Mutating a minibinder against a Flavobacterium SMI1/KNR4 family protein

The surface this binder covered, on an SMI1/KNR4 family protein from Flavobacterium, was a stretch of helices and loops where aromatic and aliphatic side chains lay among many aspartates and glutamates. The 71-residue minibinder met it mainly with its first helix and third strand.

Target sequence: MEKIKELIKLLLADFELENEEEIIENLKLAKENPEEYLKENDAEWLQEFAPEDALQFAITNEIFDFIIIGDKIDEIHELIVDEFEGDFPEYPYELKLNTTDYLQWVSKQIDENYPELELIEFGDSFGDSIQLMLVLKEDVARIKELCAEFIIRCNTTDEILKM

Starting binder: SRRLTQDELMEAYALWMGRLMAPRWARRRGLDPEEDEGELFPSDEDSEDGNSRRFYYYPQGRLFTLTVRRR

Structure prediction before any mutation:
Amino acid sequence: MEKIKELIKLLLADFELENEEEIIENLKLAKENPEEYLKENDAEWLQEFAPEDALQFAITNEIFDFIIIGDKIDEIHELIVDEFEGDFPEYPYELKLNTTDYLQWVSKQIDENYPELELIEFGDSFGDSIQLMLVLKEDVARIKELCAEFIIRCNTTDEILKM
Amino acid sequence: SRRLTQDELMEAYALWMGRLMAPRWARRRGLDPEEDEGELFPSDEDSEDGNSRRFYYYPQGRLFTLTVRRR
């Protein structure tokens, strides 16, 4: 349980949530009794879709405000700009970026303007959408260790680019 | 009890994720997320590689896209 709490604090970049204890209790339930968590959250179908991913879905559900997900590059970029309250470069339409080029470009912008932060992939979207989170660069290695213990996909941008 | 088909499971995932995404996009589009529930509208068009179903979610007149891979 301390590891779930540690993971959440790191994923939130130590942002304090009013209901952190409730979130941790809900995630404990998702880990220890996934069927009950899913029933309480109207997600019983997950037992047939991806039963091994109940904890990942629970984290996604509980801290969704911190997850950047999109199918199209312009959608993803709009959400990233929101994380910086508009203080971020505009999407470079003239460059005709594919997804790989965009991730390289946006990661470079973060490195230059917000060097303490890093964009990571968190969880499996089960499609072409990518799920991203902004975390402290110093925490990335520990986040990856914890995700590996919980069998949750977690990749740095460099890892995504080498895929 | 009856098991869901693969298409029904993909639709359930799309609906679940779409409901999480919808309030954020409604706010971005200037819509009131509490006045209307969005609708899940599957595309009959597969992704370019044929391995995925494309869904879009239409809260109060604007869309975002979610693609779910066949399992």

Everything said here about structures and binding was predicted by computer, not measured. Each step mutated the parent, meaning the best design up to that point. Mutations were always in the binder, and each contact is given as a binder residue followed by its partners on the target.

Step 1. M17L replaced a helix 1 methionine that rested against the target's Phe64 and Ile69. The design ranked about level with the parent, which was kept. Leu17 held on to Ile69 alone, so the contact with Phe64 seemed dispensable at this position.

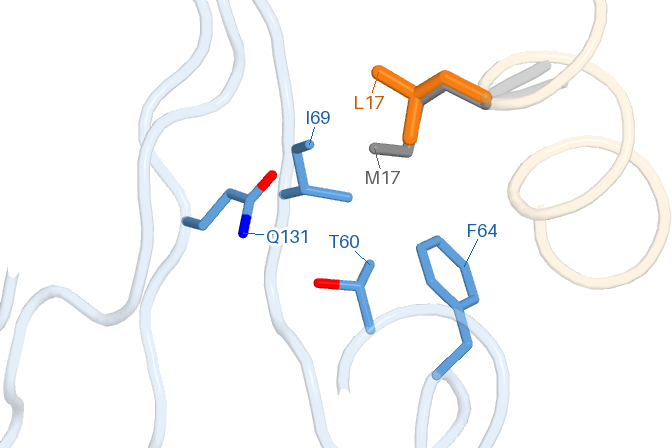
M17L, with the old side chain in gray, the new one in orange, and target residues Thr60, Phe64, Ile69 and Gln131 in blue. Here and below, any dashes link polar atoms that lie close in one sampled model; the text follows the consensus of the predictions, so the two can differ.

Step 2. Y13Q changed a helix 1 tyrosine that sat among the target's Trp45, Phe49, Phe57 and Phe126 and hydrogen-bonded to the backbone of Ser125. It ranked far lower and was dropped. The model could no longer place the binder reliably. Glutamine can form hydrogen bonds, but probably could not replace a broad ring in this aromatic cluster.

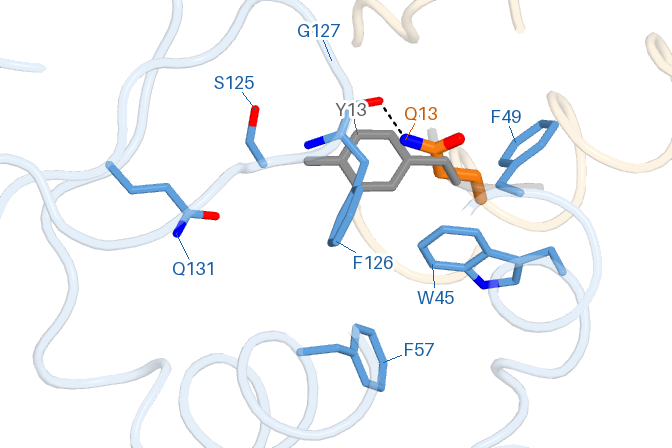
Y13Q with target residues Trp45, Phe49, Phe57, Ser125 and Phe126.

Step 3. Q6E, W16Q and R24L in helix 1 came with R54I in strand 2. Gln6 had no steady partner, and Arg54 only grazed the target's Asp71. Trp16 lay against Trp45, Phe57, Thr60 and Asn61, while Arg24 touched Leu79 and hydrogen-bonded to the backbone of Phe64 and Ile67. By the model, this variant was far less likely to bind, and the parent stayed. No dependable arrangement emerged. Losing Trp16 or Arg24 was the plausible cause, though neither was tested alone.

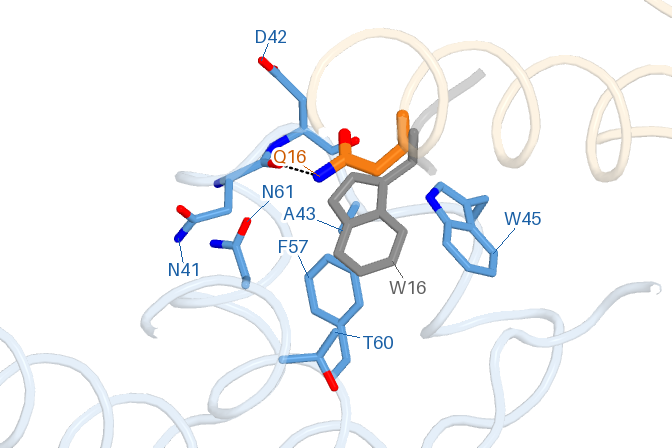
W16Q with target residues Trp45, Phe57, Thr60 and Asn61.

Step 4. L20F put a ring in place of a helix 1 leucine that touched the target's Phe64. It ranked lower and was not kept. Phe20 reached Asn61 as well as Phe64, and strand 3 gained contacts, but Tyr13 lost Phe57, Trp16 lost Thr60 and Trp25 lost Glu75. The bulkier side chain may have shifted how the helix sat.

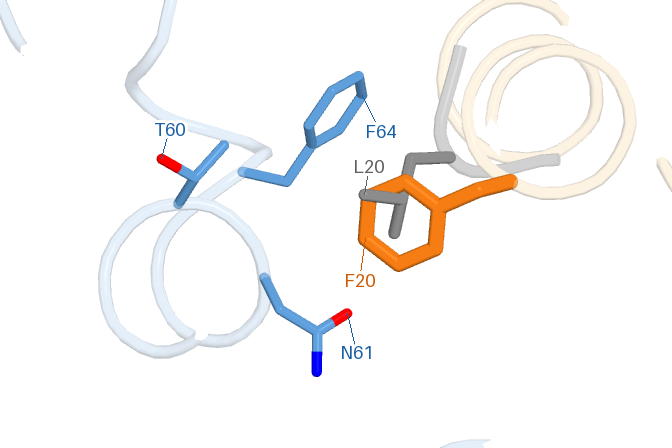
L20F beside the target's Thr60, Asn61 and Phe64.

Step 5. R3H, L20W, R24H and T65R were made together. Arg3, in the opening loop, brushed the target's Glu48, and Thr65, in strand 3, brushed Asp71, Lys72 and Glu75. Leu20 touched Phe64, and Arg24 bonded to the target's backbone. The combination ranked far lower and was discarded. Without a trustworthy model of the complex, crowding by Trp20 and the shorter reach of His24 were only possible explanations.

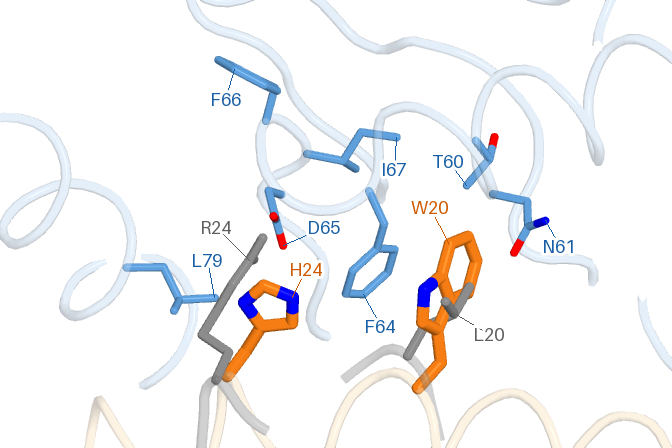
R24H and L20W with target residues Asn61, Phe64, Ile67 and Leu79.

Step 6. A12E, M21W and R28F altered helix 1, and R69E altered strand 3. Ala12 touched the target's Trp45, Met21 touched Phe64 and Ile69, and Arg28 formed salt bridges with Glu78 and Asp82. Arg69 bridged to Asp128 and shared a backbone hydrogen bond with Phe126. The rank hardly moved, so the parent remained. Glu12, Trp21 and Phe28 kept the same neighbours, and Glu69 kept the backbone bond. The replaced arginines' salt bridges vanished, perhaps offset by a new one from Arg27 to Asp65.

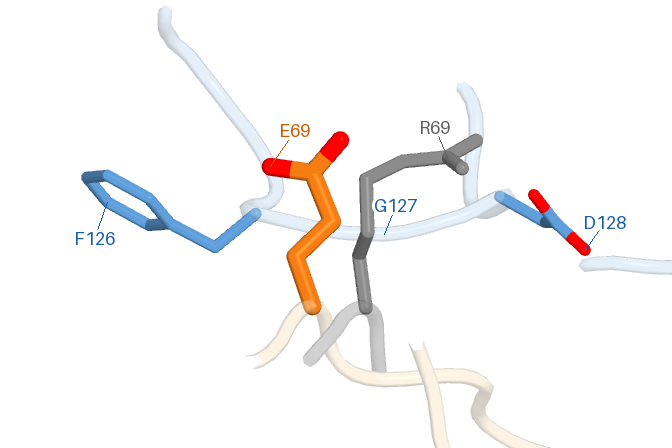
R69E beside the target's Phe126, Gly127 and Asp128.

Step 7. R69M alone removed the charge that paired with the target's Asp128. The model found it about as likely to bind as the parent, and it was not adopted. Met69 lay against Phe126 and Gly127 and retained the backbone bond to Phe126. That bond needs no particular side chain, which may explain why both methionine and glutamate were tolerated.

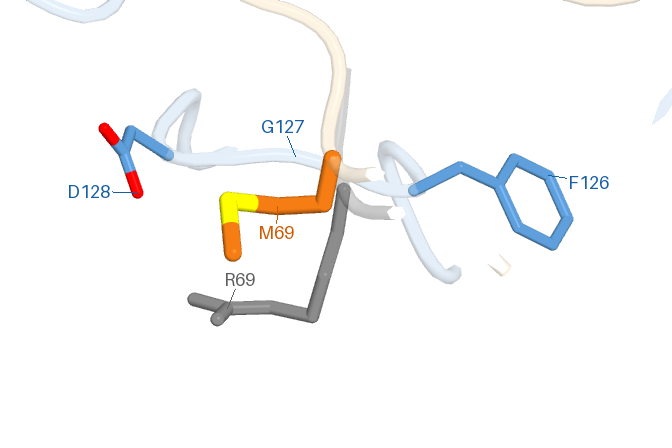
R69M with target residues Phe126, Gly127 and Asp128.

Step 8. A12E, this time alone, lengthened the helix 1 residue next to the target's Trp45. The ranking was essentially unchanged, and Ala12 stayed. Glu12 still touched Trp45, presumably with its charge toward solvent. Arg71 lost its salt bridge to Glu52 at no evident cost.

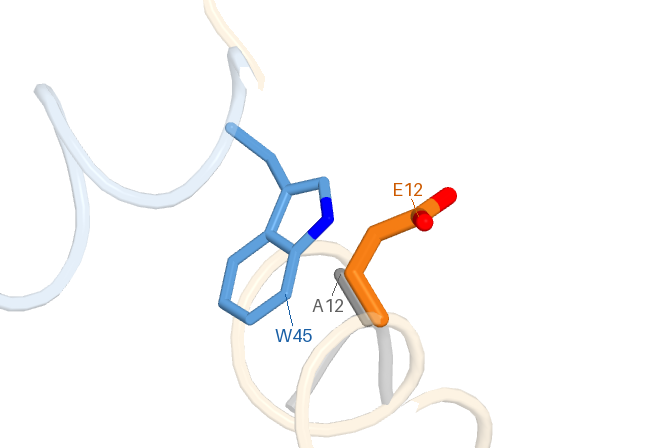
A12E next to the target's Trp45.

Step 9. G18A added a methyl group at a helix 1 position with no steady target contact. It ranked higher and became the parent. Ala18 found no partner either, while Trp25 lost its packing against Glu75 and Leu79, and Arg71 its bridge to Glu52. The contacts did not explain the gain. Alanine favors a helix more than glycine does, so it may have steadied the binder's fold.

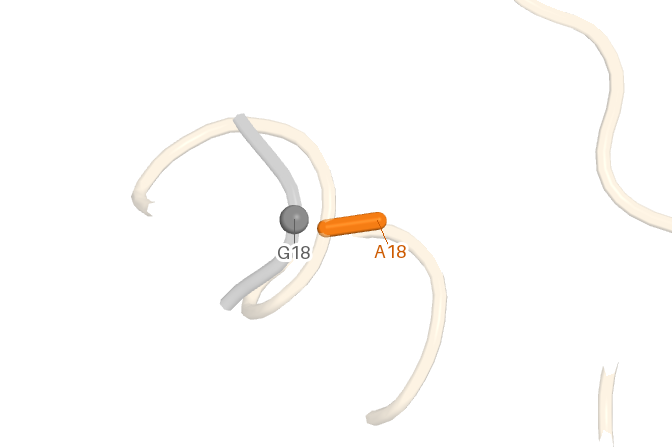
G18A, with no target residue near enough to be drawn.

Step 10. L9V shortened a helix 1 leucine lying across the target's Trp45, Glu48 and Phe49. The result was less likely to bind, by the model, and Leu9 was retained. Val9 kept Glu48 and Phe49 but no longer reached Trp45. The shorter reach, or valine's weaker preference for helices, could account for the drop.

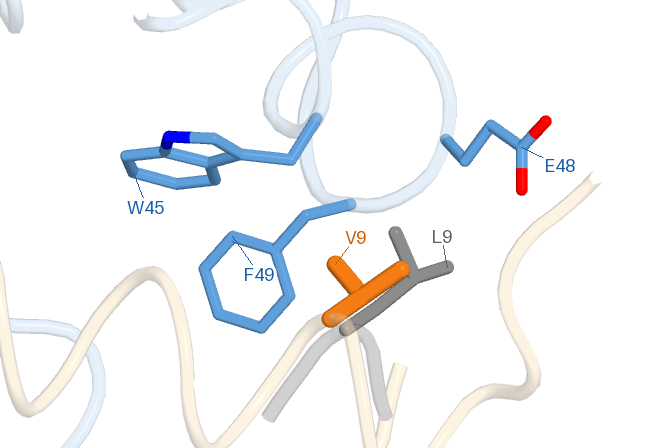
L9V with target residues Trp45, Glu48 and Phe49.

Step 11. M21F changed the helix 1 methionine that contacted the target's Phe64 and Ile69. It ranked alongside the parent without replacing it. Phe21 added Thr60 and Ile67 to those partners. As with tryptophan in step 6, there appeared to be room for a ring but no clear reward.

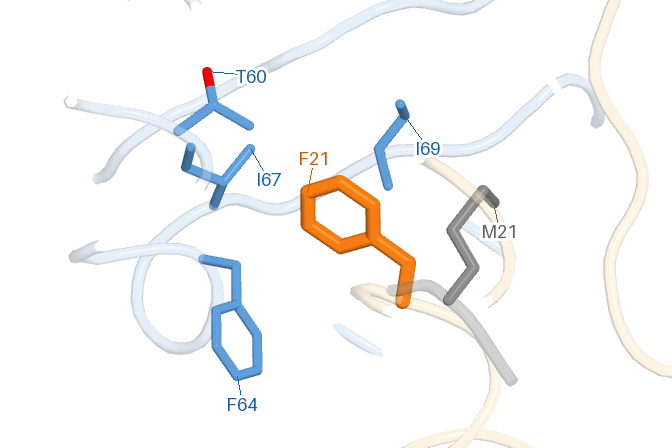
M21F among the target's Thr60, Phe64, Ile67 and Ile69.

Step 12. R29E reversed a charge in helix 1. Arg29 had bridged to the target's Glu78 in the starting design but had no steady partner in this parent. The mutant ranked higher and was carried forward. Glu29 made no steady contact either, leaving the gain unexplained at the interface. It may have eased repulsion among the binder's nearby arginines.

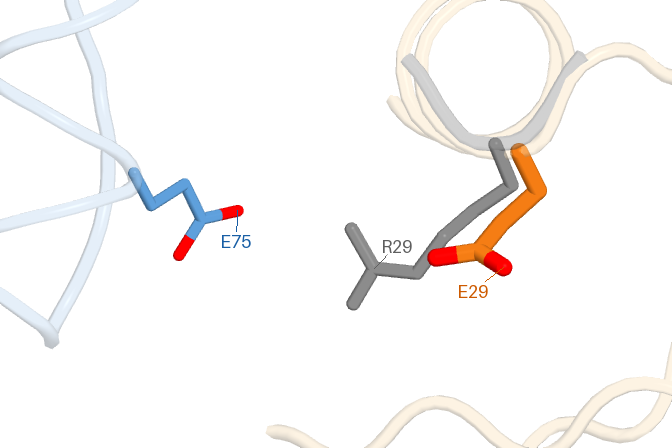
R29E with the target's Glu75.

Step 13. T65S removed a methyl group from a strand 3 threonine that only skimmed the target's Lys72. This design ranked lower and was set aside. Ser65 lightly touched Asp71 and Lys72, and Arg28 lost a salt bridge to Asp74. Threonine generally suits strands better than serine, though any such cost could depend on the surrounding sequence.

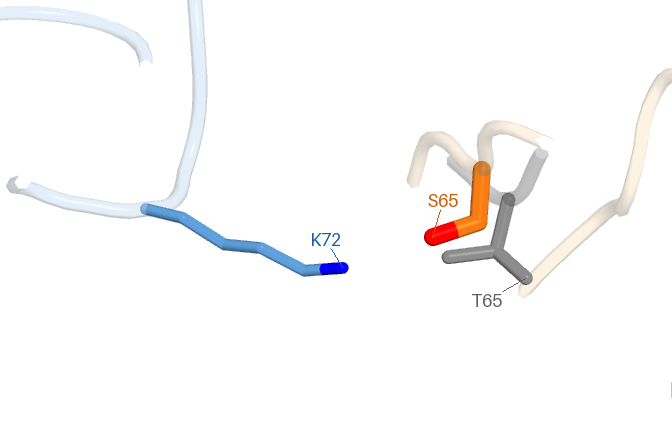
T65S near the target's Lys72.

Step 14. Y13V, L20S, R24L and W25R all fell in helix 1. Tyr13 occupied the target's aromatic cluster, Leu20 touched Phe64, Arg24 bonded to the backbone of Phe64 and Ile67, and Trp25 hydrogen-bonded to Glu75. The model judged binding far less likely, and the parent stood. The binder had no reliable placement. Given step 2, losing the tyrosine ring might have sufficed, but the effects could not be separated.

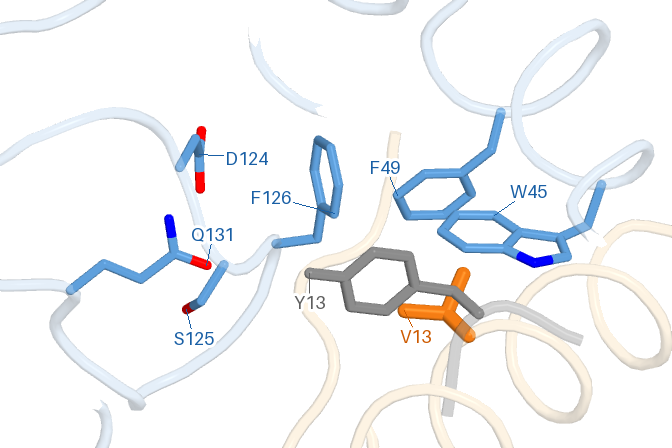
Y13V with target residues Trp45, Phe49, Ser125 and Phe126.

Step 15. P23M in helix 1, E34D in a loop and P59Y in strand 2 accompanied a repeat of T65S. Of the old residues, Thr65 grazed the target's Lys72 and the rest had no steady contact. The set ranked higher and became the parent. Ser65 now hydrogen-bonded to Asp71, while the other new residues remained without partners. Arg27 bridged to Asp65, and Arg28 left Asp74 and Glu78 for Asp82 and the backbone of Asp65. Since T65S alone had ranked lower, its companions evidently mattered. Proline lacks a backbone NH, so replacing it may have improved the helix, the strand or both.

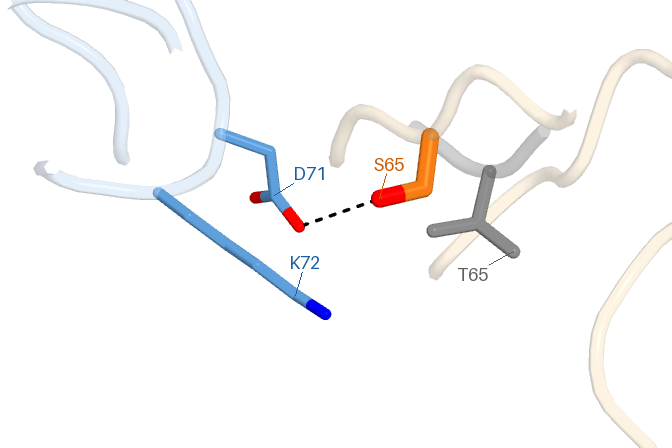
T65S with target residues Asp71 and Lys72.

Step 16. R2E in the opening loop joined Y13T, R24L and R28M in helix 1. Arg2 brushed the target's Glu48, Tyr13 and Arg24 held their usual packing and hydrogen bonds, and Arg28 engaged Asp65 and Asp82. The variant ranked far below the parent and was dropped. Thr13 still touched Trp45, Phe49 and Phe126 but lost the bond to Ser125. Leu24 kept only packing against Phe64, and Met28 touched Glu78 and Asp82 without a salt bridge. The lost polar contacts and missing ring probably shared the blame.

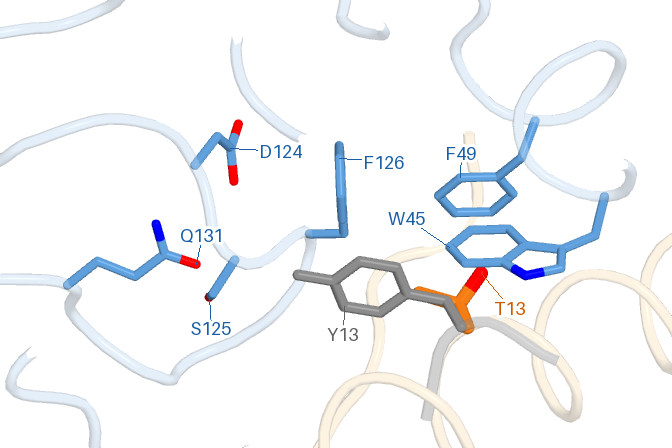
Y13T among the target's Trp45, Phe49, Ser125 and Phe126.

Step 17. Y13F, W16F and L20R in helix 1 came with V68L in strand 3. Tyr13 bonded to the target's Ser125 from within the aromatic cluster, Trp16 touched Trp45, Phe57, Thr60 and Asn61, Leu20 touched Phe64, and Val68 touched Phe49. The design ranked lower and was not kept. Both phenylalanines retained aromatic neighbours, but Phe13 lost Ser125 and Phe16 lost Thr60. Arg20 stayed against Phe64 and hydrogen-bonded to Asn61, Leu68 moved to Phe126, and Thr67 lost its hydrogen bonds to Asp128. Preserving the rings may explain why the fall was smaller than in other steps that replaced Tyr13.

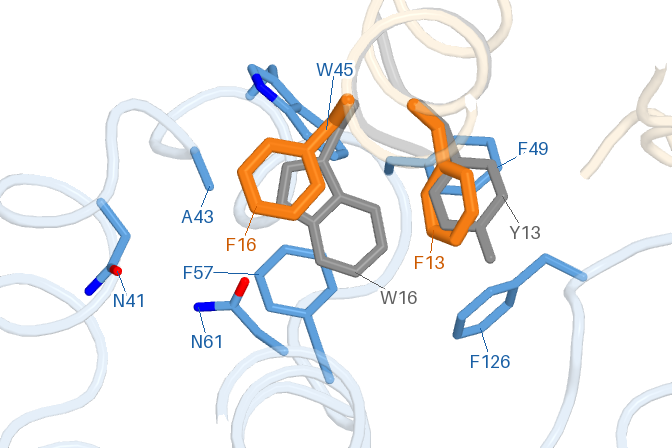
Y13F and W16F with target residues Trp45, Phe49, Phe57, Asn61 and Phe126.

The best design came from step 15 and carried G18A, P23M, R29E, E34D, P59Y and T65S. It ranked far higher than the start, and its interface was predicted with confidence.

Final binder: SRRLTQDELMEAYALWMARLMAMRWARREGLDPDEDEGELFPSDEDSEDGNSRRFYYYYQGRLFSLTVRRR

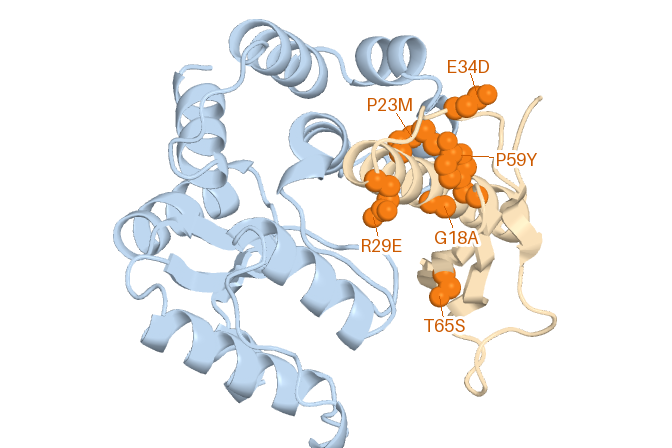
The final complex, with the target in pale blue, the binder in pale orange, and side chains that differ from the start as orange spheres.

Against this target, the predictions favored a helix with a large nonpolar face. The clearest need was for binder Tyr13, with its ring against the target's Trp45, Phe49 and Phe126 and its hydrogen bond to Ser125. Leucine beat valine at binder position 9 and phenylalanine at position 20. Binder Trp16, spread over the neighbouring target helices, and Arg24, bonded to the target's backbone, also looked important, although they were changed only in combinations. Binder positions 17 and 21 accepted other nonpolar side chains.

Around that core, the favored design met the target's acids with Arg27, Arg28, Arg54 and Arg62 and with the hydroxyls of Ser65 and Thr67. Individual salt bridges were often expendable, and binder position 69 kept its backbone bond to the target's Phe126 with each side chain tried. Most retained mutations made no steady target contact, which suggested value in a well-formed helix and strands, with fewer glycines and prolines inside them. The predictions argued against stripping the rings from binder positions 13 and 16, shortening Leu9, enlarging Leu20 or giving up the hydrogen bonds of Arg24.